# Nanobody mutations at a helical site of a DinB-like protein

The site on this target, a DinB-like domain-containing protein from Alicyclobacillus, posed a problem of mixed chemistry. Its largely helical surface presented aromatic and aliphatic groups alongside lysines and arginines, whose long hydrocarbon stems end in positive charges. All structures and binding outcomes described here were computed, and none was measured.

Target sequence: MDSFAFVESTHRETLAVIDSATDEEFNASPGAGRWSVAQVLEHIWKTDMSIIPVFRRAAKDRRPYTGTPKGVERAADRSVKLEAPEFIRPSDEPRSRDALRQALEDARRTLIESARALGGPEELARLAAPVPHPVLGELSLREWLEFVGYHERRHVAQAREALEAVRRA

Starting nanobody (VHH) sequence: QVQLVESGGGLVQAGGSLRLSCAASGSISRIYEMGWYRQAPGKQRELVAAINFVGNPYYADSVKGRFTLSRDNAKNTVYLQMNSLKPEDTAVYYCNVDATVDYWGQGTQVTVSS

Computed backbone of the complex, before any changes:
Amino acid sequence: MDSFAFVESTHRETLAVIDSATDEEFNASPGAGRWSVAQVLEHIWKTDMSIIPVFRRAAKDRRPYTGTPKGVERAADRSVKLEAPEFIRPSDEPRSRDALRQALEDARRTLIESARALGGPEELARLAAPVPHPVLGELSLREWLEFVGYHERRHVAQAREALEAVRRA
Amino acid sequence: QVQLVESGGGLVQAGGSLRLSCAASGSISRIYEMGWYRQAPGKQRELVAAINFVGNPYYADSVKGRFTLSRDNAKNTVYLQMNSLKPEDTAVYYCNVDATVDYWGQGTQVTVSS
Repeated sequence: MDSFAFVESTHRETLAVIDSATDEEFNASPGAGRWSVAQVLEHIWKTDMSIIPVFRRAAKDRRPYTGTPKGVERAADRSVKLEAPEFIRPSDEPRSRDALRQALEDARRTLIESARALGGPEELARLAAPVPHPVLGELSLREWLEFVGYHERRHVAQAREALEAVRRA
Repeated sequence: QVQLVESGGGLVQAGGSLRLSCAASGSISRIYEMGWYRQAPGKQRELVAAINFVGNPYYADSVKGRFTLSRDNAKNTVYLQMNSLKPEDTAVYYCNVDATVDYWGQGTQVTVSS
């Protein structure tokens, strides 16, 4: 599966979680210290919004990638403890399900369009990201795109667990 | 029509400080990032500092710890506080607003004398 098809597929998994939840379930707390479904999805949205500039900066100054693959698939591994930076933590306010769904769709469309403007997966693999990933270090643009999918898959699993917890309560 | 108004450049001695500002006027849709690039004579333009939609700043290694970027979302304005200036910081500094369309300022000269 190419990198674009991958992130489109993980995006559909996110939307399926949204579409399966009621407005009440969407914002309900699954327990102390845990994010609601809405909060997990807000985090995905903020992450997409924060990554769009990686591709748009690269369009302004193309640089060859000279590094080695960093194993971005680890972002999906929930046995590895990762803390969200302050900037991409969700708010505590309830969210409109339909508004957040639209925001997620808009952000993913923009992210994919910004990446496609630079080329296909092979072209992206030859281009360096203009900034290091805070955990993984220097990545190619293809690795940044694939990170979006693996990170989203991690949080889709989290959102499904939150929804199950709310339904059992 | 969007216009970027830059201010705060000038001549300063090494070790001194300057504060750049950039205000975006007009109707701008979604802004993904705002920041500053610089270009010294004979060199390629480089990213100095930027702040994205969620408020996460980026700084080039050459300016980390000396420059601070801040943003006033209500006024679509970004500020660059430049401390401990070095002659190597001499350049034309350009404001950039990355939105649906990519906007650039006209540039403001910063000159650091030794």

Residues were numbered sequentially along each chain, without an antibody numbering scheme. Each trial was built on and compared with the running best, initially the starting nanobody.

## Trial 1: V54F and N56Q

The CDR2 mutations V54F and N56Q were together predicted to strengthen binding and were carried forward. Binder Val54 had touched target Lys46 and Phe87, whereas Phe54 also reached Trp45 and Met49. Gln56 preserved the contact with target Phe87, while binder Asn52 lost its packing against Ser50. The larger ring plausibly covered more nonpolar surface, although neither mutation was tested alone.

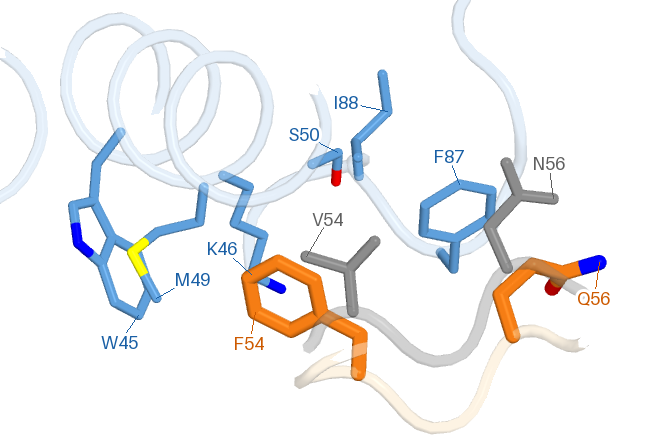
V54F and N56Q, with old side chains gray, new ones orange and target residues, including Trp45, Lys46, Met49 and Phe87, blue. Only one of the repeated predictions is pictured each time, with dashes for its possible hydrogen bonds; only those that persist from model to model count as bonds in the text.

## Trial 2: D98I

D98I, in CDR3, was predicted to be beneficial and joined the running best. Binder Asp98 had formed salt bridges with target Arg56 and Lys60; Ile98 instead lay against Pro53, Arg56 and Arg57. Binder Tyr37 and Asn96 gained hydrogen bonds to target Arg57, and the Thr100 backbone to Arg56, while Phe53 left target Trp45. Covering the proline and arginine stems, with the new hydrogen bonds, apparently outweighed the lost charge pairing.

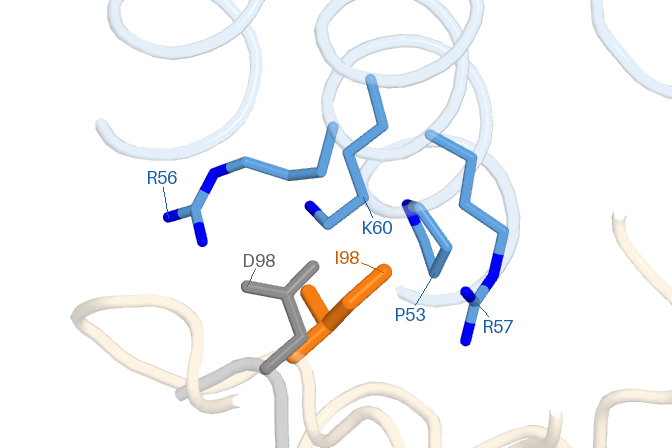
D98I beside target Pro53, Arg56, Arg57 and Lys60.

## Trial 3: Y32K, I98L and D102M

Combining Y32K, I98L and D102M was predicted to be strongly deleterious. In the running best, Tyr32 had contacted target Met49, Ile52 and Thr110, Ile98 had covered Pro53 and nearby arginines, and Asp102 had paired with Arg56 and Lys60. The discarded variant could not be placed reliably. Adding a lysine and removing a carboxylate may have been unfavorable against a basic surface.

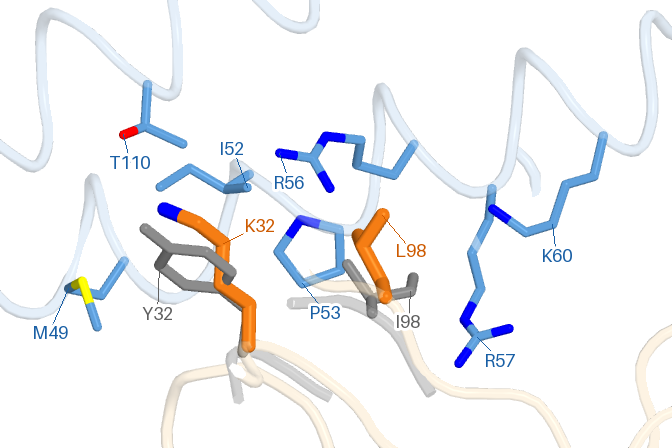
Y32K and I98L, overlaid on the earlier pose, near target Met49, Ile52, Pro53 and Arg56.

## Trial 4: F53Y

On its own, F53Y was predicted to be neutral, and the running best stood. Binder Phe53 in CDR2 had touched target Met49, and Tyr53 added Trp45. Elsewhere, binder Asp102 stopped packing against target Lys60. Either aromatic side chain seemed acceptable here.

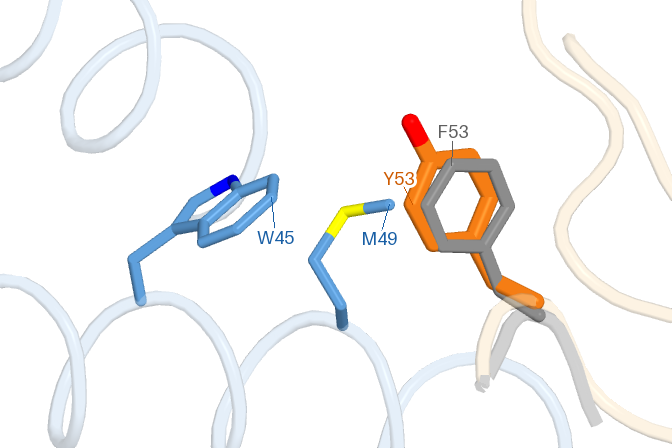
F53Y beside target Trp45 and Met49.

## Trial 5: E33Q and F54R

E33Q with F54R was predicted to weaken binding greatly and was rejected. Binder Gln33 in CDR1 still touched target Pro53 but lacked the salt bridge from Glu33 to Arg57. Binder Arg54 gave up the ring's nonpolar contacts and brought a positive charge near target Lys46. Binder Tyr37, Asn96 and Ile98 also disengaged from Arg57. Both mutations plausibly worsened charge complementarity, in unknown proportions.

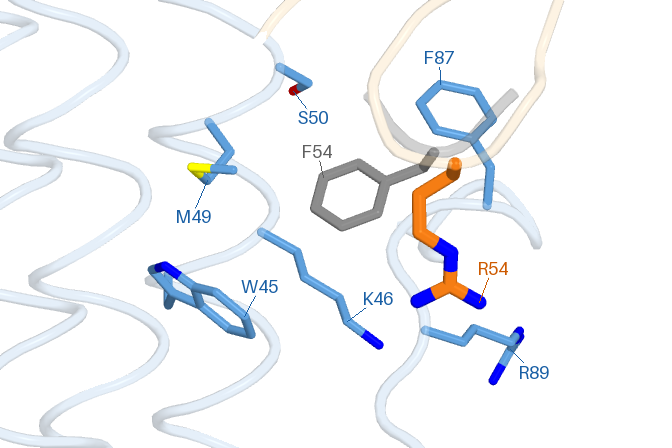
F54R among target Trp45, Lys46, Met49, Phe87 and Arg89.

## Trial 6: T100E

A neutral effect was predicted for T100E, which was not adopted. Binder Glu100 in CDR3 hydrogen-bonded to target Arg56 through its backbone, just as Thr100 had. The carboxylate found no salt-bridge partner, which may explain the indifference.

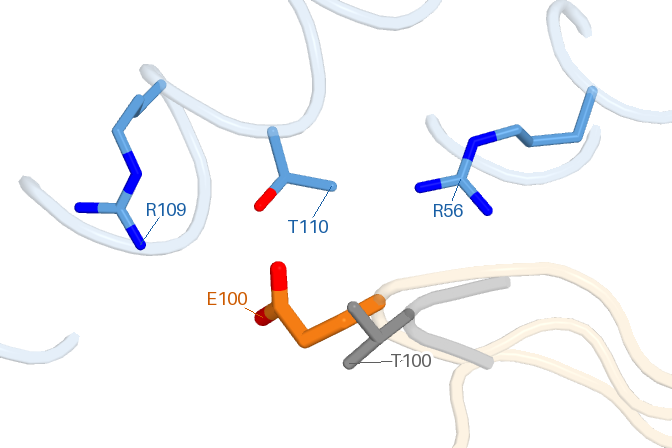
T100E near target Arg56, Arg109 and Thr110.

## Trial 7: F53Y, Y58D and T100E

Together, F53Y, Y58D and T100E were predicted to strengthen binding, and all three entered the running best. Binder Tyr53 added contact with target Trp45, and Glu100 kept the backbone bond to Arg56. In CDR2, Tyr58 had rested on target Val131, whereas Asp58 formed a salt bridge with Arg57, which lost its contacts with binder Tyr37, Asn96 and Ile98. Because F53Y and T100E had each appeared neutral, the gain probably arose from Asp58 or from the combination.

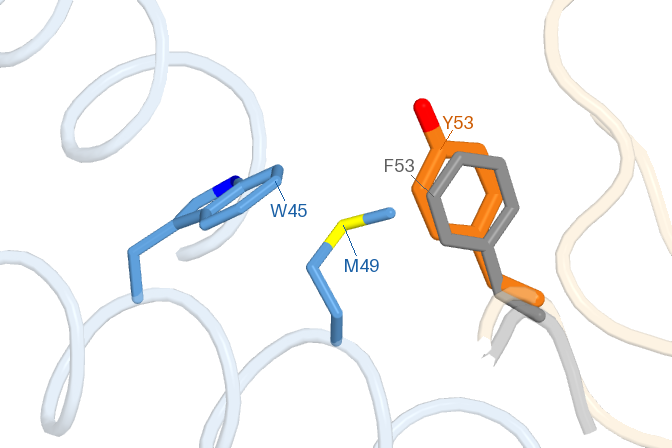
F53Y with target Trp45 and Met49.

## Trial 8: A50F

The CDR2 mutation A50F was predicted to be neutral and was left out. Binder Ala50 had only grazed target Arg57, while Phe50 lay against both Arg57 and Val131. However, the salt bridge from binder Asp58 to Arg57 disappeared, so the added packing and lost pairing may have cancelled.

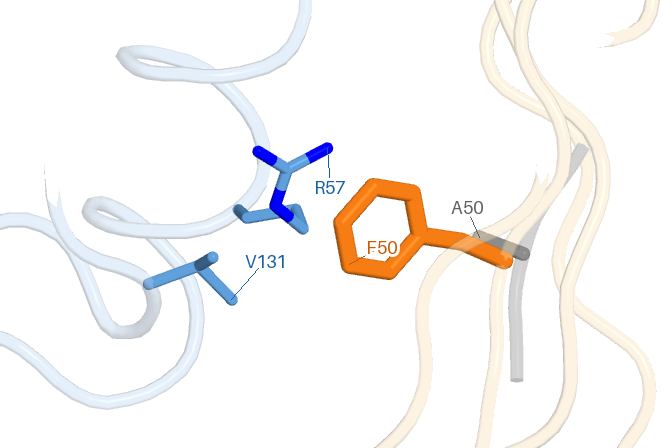
A50F beside target Arg57 and Val131.

## Trial 9: F54Y and A99Y

F54Y plus A99Y was predicted to be highly deleterious, and neither was kept. Binder Tyr54 retained target Lys46 and Phe87 but lost Trp45 and Met49, while Tyr99 preserved the backbone bond to Arg56. Binder Tyr53 also left Trp45, and Tyr32 gained contact with target Pro53 but lost its hydrogen bond to Thr110. The hydroxyl at position 54 may have suited the nonpolar patch poorly, though bulk at 99 could also have contributed.

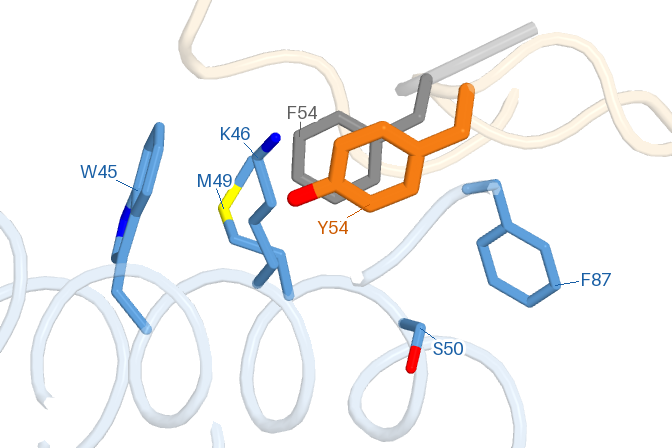
F54Y among target Trp45, Lys46, Met49 and Phe87.

## Trial 10: Y53H, F54W and I98R

The set Y53H, F54W and I98R was predicted to weaken binding severely and was discarded. Binder Tyr53 and Phe54 had covered the patch around target Trp45 and Met49, and Ile98 had touched Pro53 and Arg56. No dependable complex emerged, leaving the new contacts unknown. Repulsion between binder Arg98 and the basic helix was one possible cause, and altered ring shapes another.

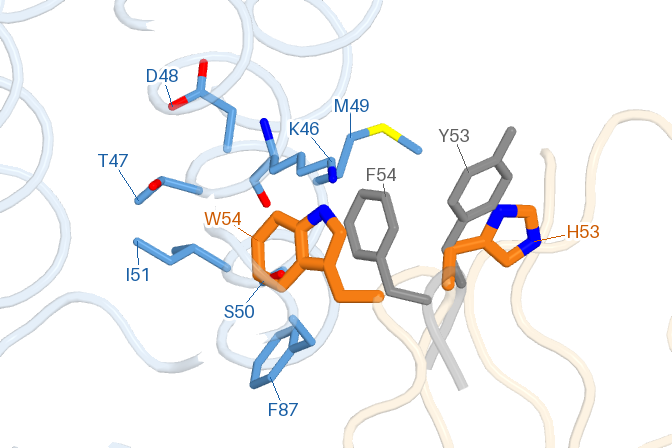
F54W and Y53H, superimposed on the earlier pose, near target Lys46, Met49, Ser50 and Phe87.

## Trial 11: F54Y and D58E

Pairing F54Y with D58E was predicted to be deleterious, leaving the running best unchanged. Binder Glu58 maintained the salt bridge to target Arg57. Binder Tyr54 kept target Lys46, Met49 and Phe87, but both it and Tyr53 lost Trp45. That loss recurred from trial 9, suggesting that the added hydroxyl disturbed aromatic packing, although F54Y was not isolated.

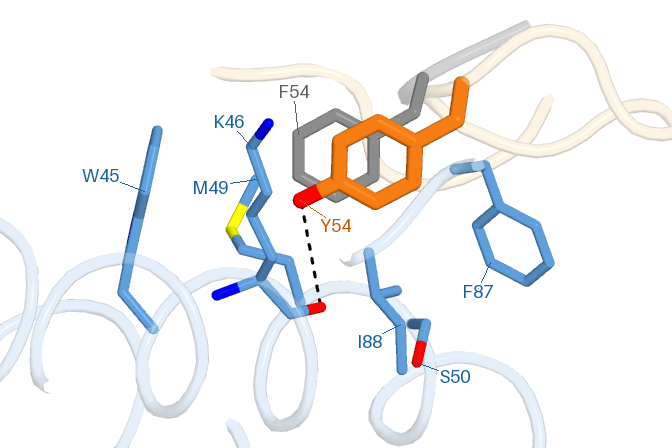
F54Y near target Trp45, Lys46, Met49, Phe87 and Ile88.

## Trial 12: R30F, E33I and N52Q

R30F, E33I and N52Q were jointly predicted to be strongly deleterious and were dropped. Previously, binder Arg30 had leaned on target Met49, Glu33 had touched Pro53 and paired with Arg57, and Asn52 had only brushed Ser50 and Phe87. The variant's placement was too uncertain to interpret. As in trial 5, the Glu33 carboxylate was removed, a possible shared cause.

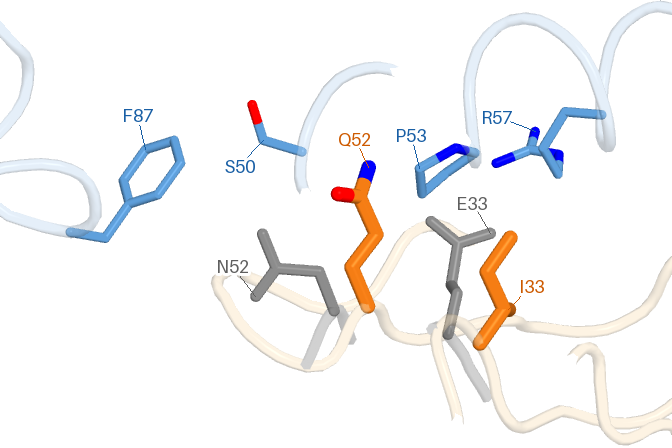
E33I and N52Q with target Ser50, Pro53, Arg57 and Phe87.

## Trial 13: F54V and I98D

F54V and I98D, which restored two starting residues, were predicted to weaken binding and were not retained. Binder Val54 no longer reached target Trp45 or Met49. Binder Asp98 regained salt bridges with target Arg56 and Lys60 but left Pro53, while Glu100 and Asp102 lost their bonds to Arg56. The result agreed with trials 1 and 2 in suggesting a preference for nonpolar coverage at these positions.

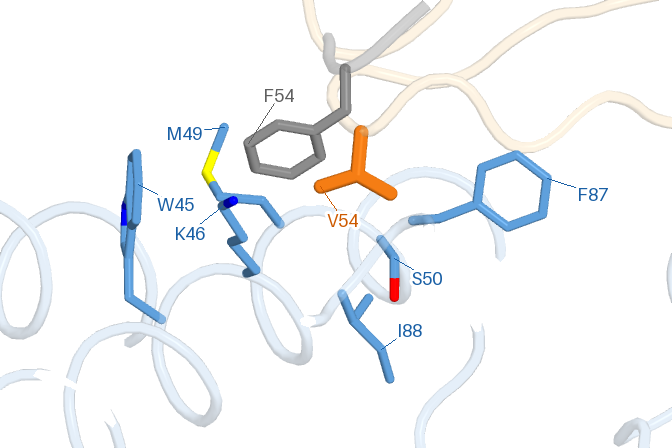
F54V among target Trp45, Lys46, Met49 and Phe87.

## Trial 14: Y53F, F54L and I98Q

For Y53F, F54L and I98Q, the predicted effect was deleterious, and the variant was set aside. Binder Leu54 kept target Lys46 and Phe87 and gained Ile88, but lost Trp45 and Met49. Binder Phe53 still covered those two residues and added Lys46, while Gln98 touched target Pro53 and Arg56 as isoleucine had. Losing the ring at 54 or adding polarity at 98 could have been responsible.

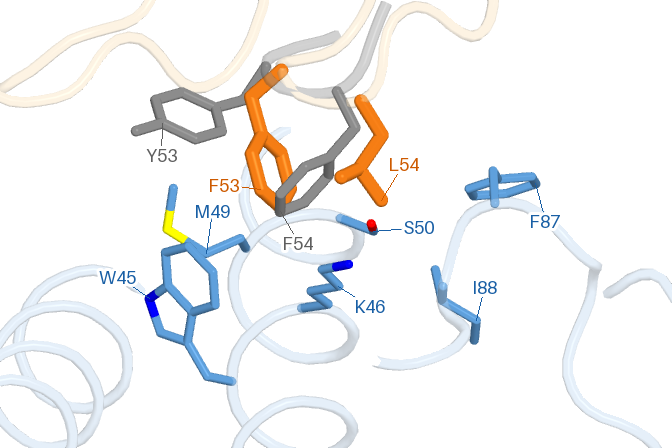
F54L and Y53F near target Trp45, Lys46, Met49, Phe87 and Ile88.

## Trial 15: Y32R and D102E

Y32R together with D102E was predicted to weaken binding sharply and was rejected. Binder Arg32 reproduced the tyrosine's contacts with target Met49, Ile52 and Thr110, including the hydrogen bond. Binder Glu102 paired with target Lys60 but no longer Arg56, which also lost its bond to the Ala99 backbone. Binder Arg30 exchanged Met49 for a salt bridge with target Asp106, Glu100 approached that same negative charge, and Phe54 left Trp45. The penalty may therefore have been spread across the interface.

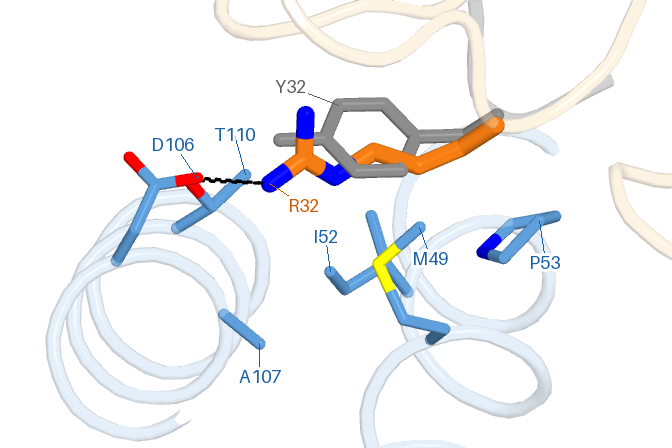
Y32R near target Met49, Ile52, Asp106 and Thr110.

## Trial 16: Y32N and A99G

The pair Y32N and A99G was predicted to be deleterious and was not carried forward. Binder Asn32 touched target Met49, Ile52 and Pro53 and hydrogen-bonded to the Met49 backbone, but no longer reached Thr110, which bonded to binder Arg30 instead. Gly99 kept the backbone bond to target Arg56. Loss of the aromatic ring or a more flexible CDR3 may have accounted for the decline.

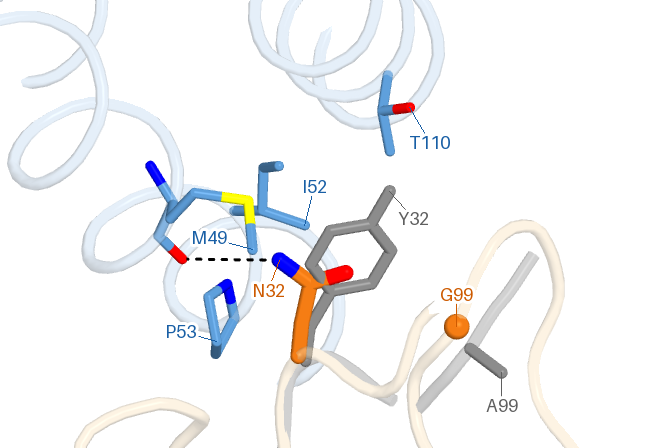
Y32N and A99G with target Met49, Ile52, Pro53 and Thr110.

## Trial 17: D102G

The single mutation D102G was predicted to be strongly deleterious, so the running best stood. Binder Asp102 had formed salt bridges with target Arg56 and Lys60, whereas Gly102 made only a hydrogen bond between its backbone and that of Arg56. The nanobody shifted: its Tyr37 engaged target Arg57 and Val131, while Arg30 left Met49 and Tyr32 left Thr110. The aspartate thus appeared to help hold the overall orientation.

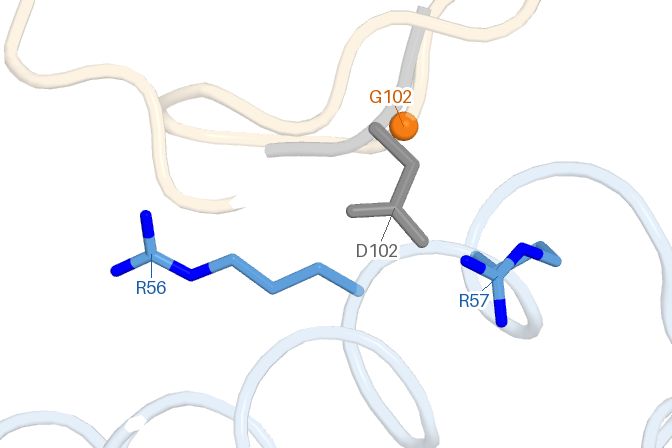
D102G near target Arg56 and Arg57, with the previous binder overlaid on the new pose.

## The design carrying F53Y, V54F, N56Q, Y58D, D98I and T100E

The best design overall came from trial 7 and included the mutations kept in trials 1 and 2. It was predicted to bind far more strongly than the starting nanobody, and its interface was modelled with confidence.

Final sequence: QVQLVESGGGLVQAGGSLRLSCAASGSISRIYEMGWYRQAPGKQRELVAAINYFGQPDYADSVKGRFTLSRDNAKNTVYLQMNSLKPEDTAVYYCNVIAEVDYWGQGTQVTVSS

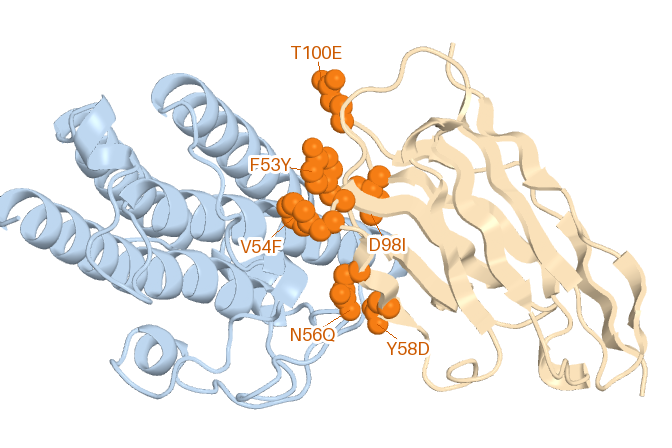
The whole final complex, with the target pale blue, the binder pale orange and side chains that differ from the start as orange spheres.

## What the predictions favored at this site

The predictions favored aromatic coverage of the target's nonpolar surface. Binder Phe54 spanned target Trp45, Lys46, Met49 and Phe87, supported by either phenylalanine or tyrosine at 53, while Tyr32 covered Met49 and Ile52 and hydrogen-bonded to Thr110. At binder position 98, over target Pro53 and Arg56, isoleucine was preferred to aspartate despite the surrounding positive charge.

Around that packing, the favored design carried acids: Asp102 facing target Arg56 and Lys60, and Glu33 and Asp58 facing Arg57. Support was most direct for Asp102, the only one of these mutated alone. Binder positions 99 and 100 engaged target Arg56 through the backbone, and 100 accepted threonine or glutamate.

The predictions disfavored variants that removed the acid at binder position 33 or 102, introduced positive charge at 32, 54 or 98, or replaced Tyr32 or Phe54, even with tyrosine at 54. Most of these mutations came in combinations, so their individual costs remained inferences.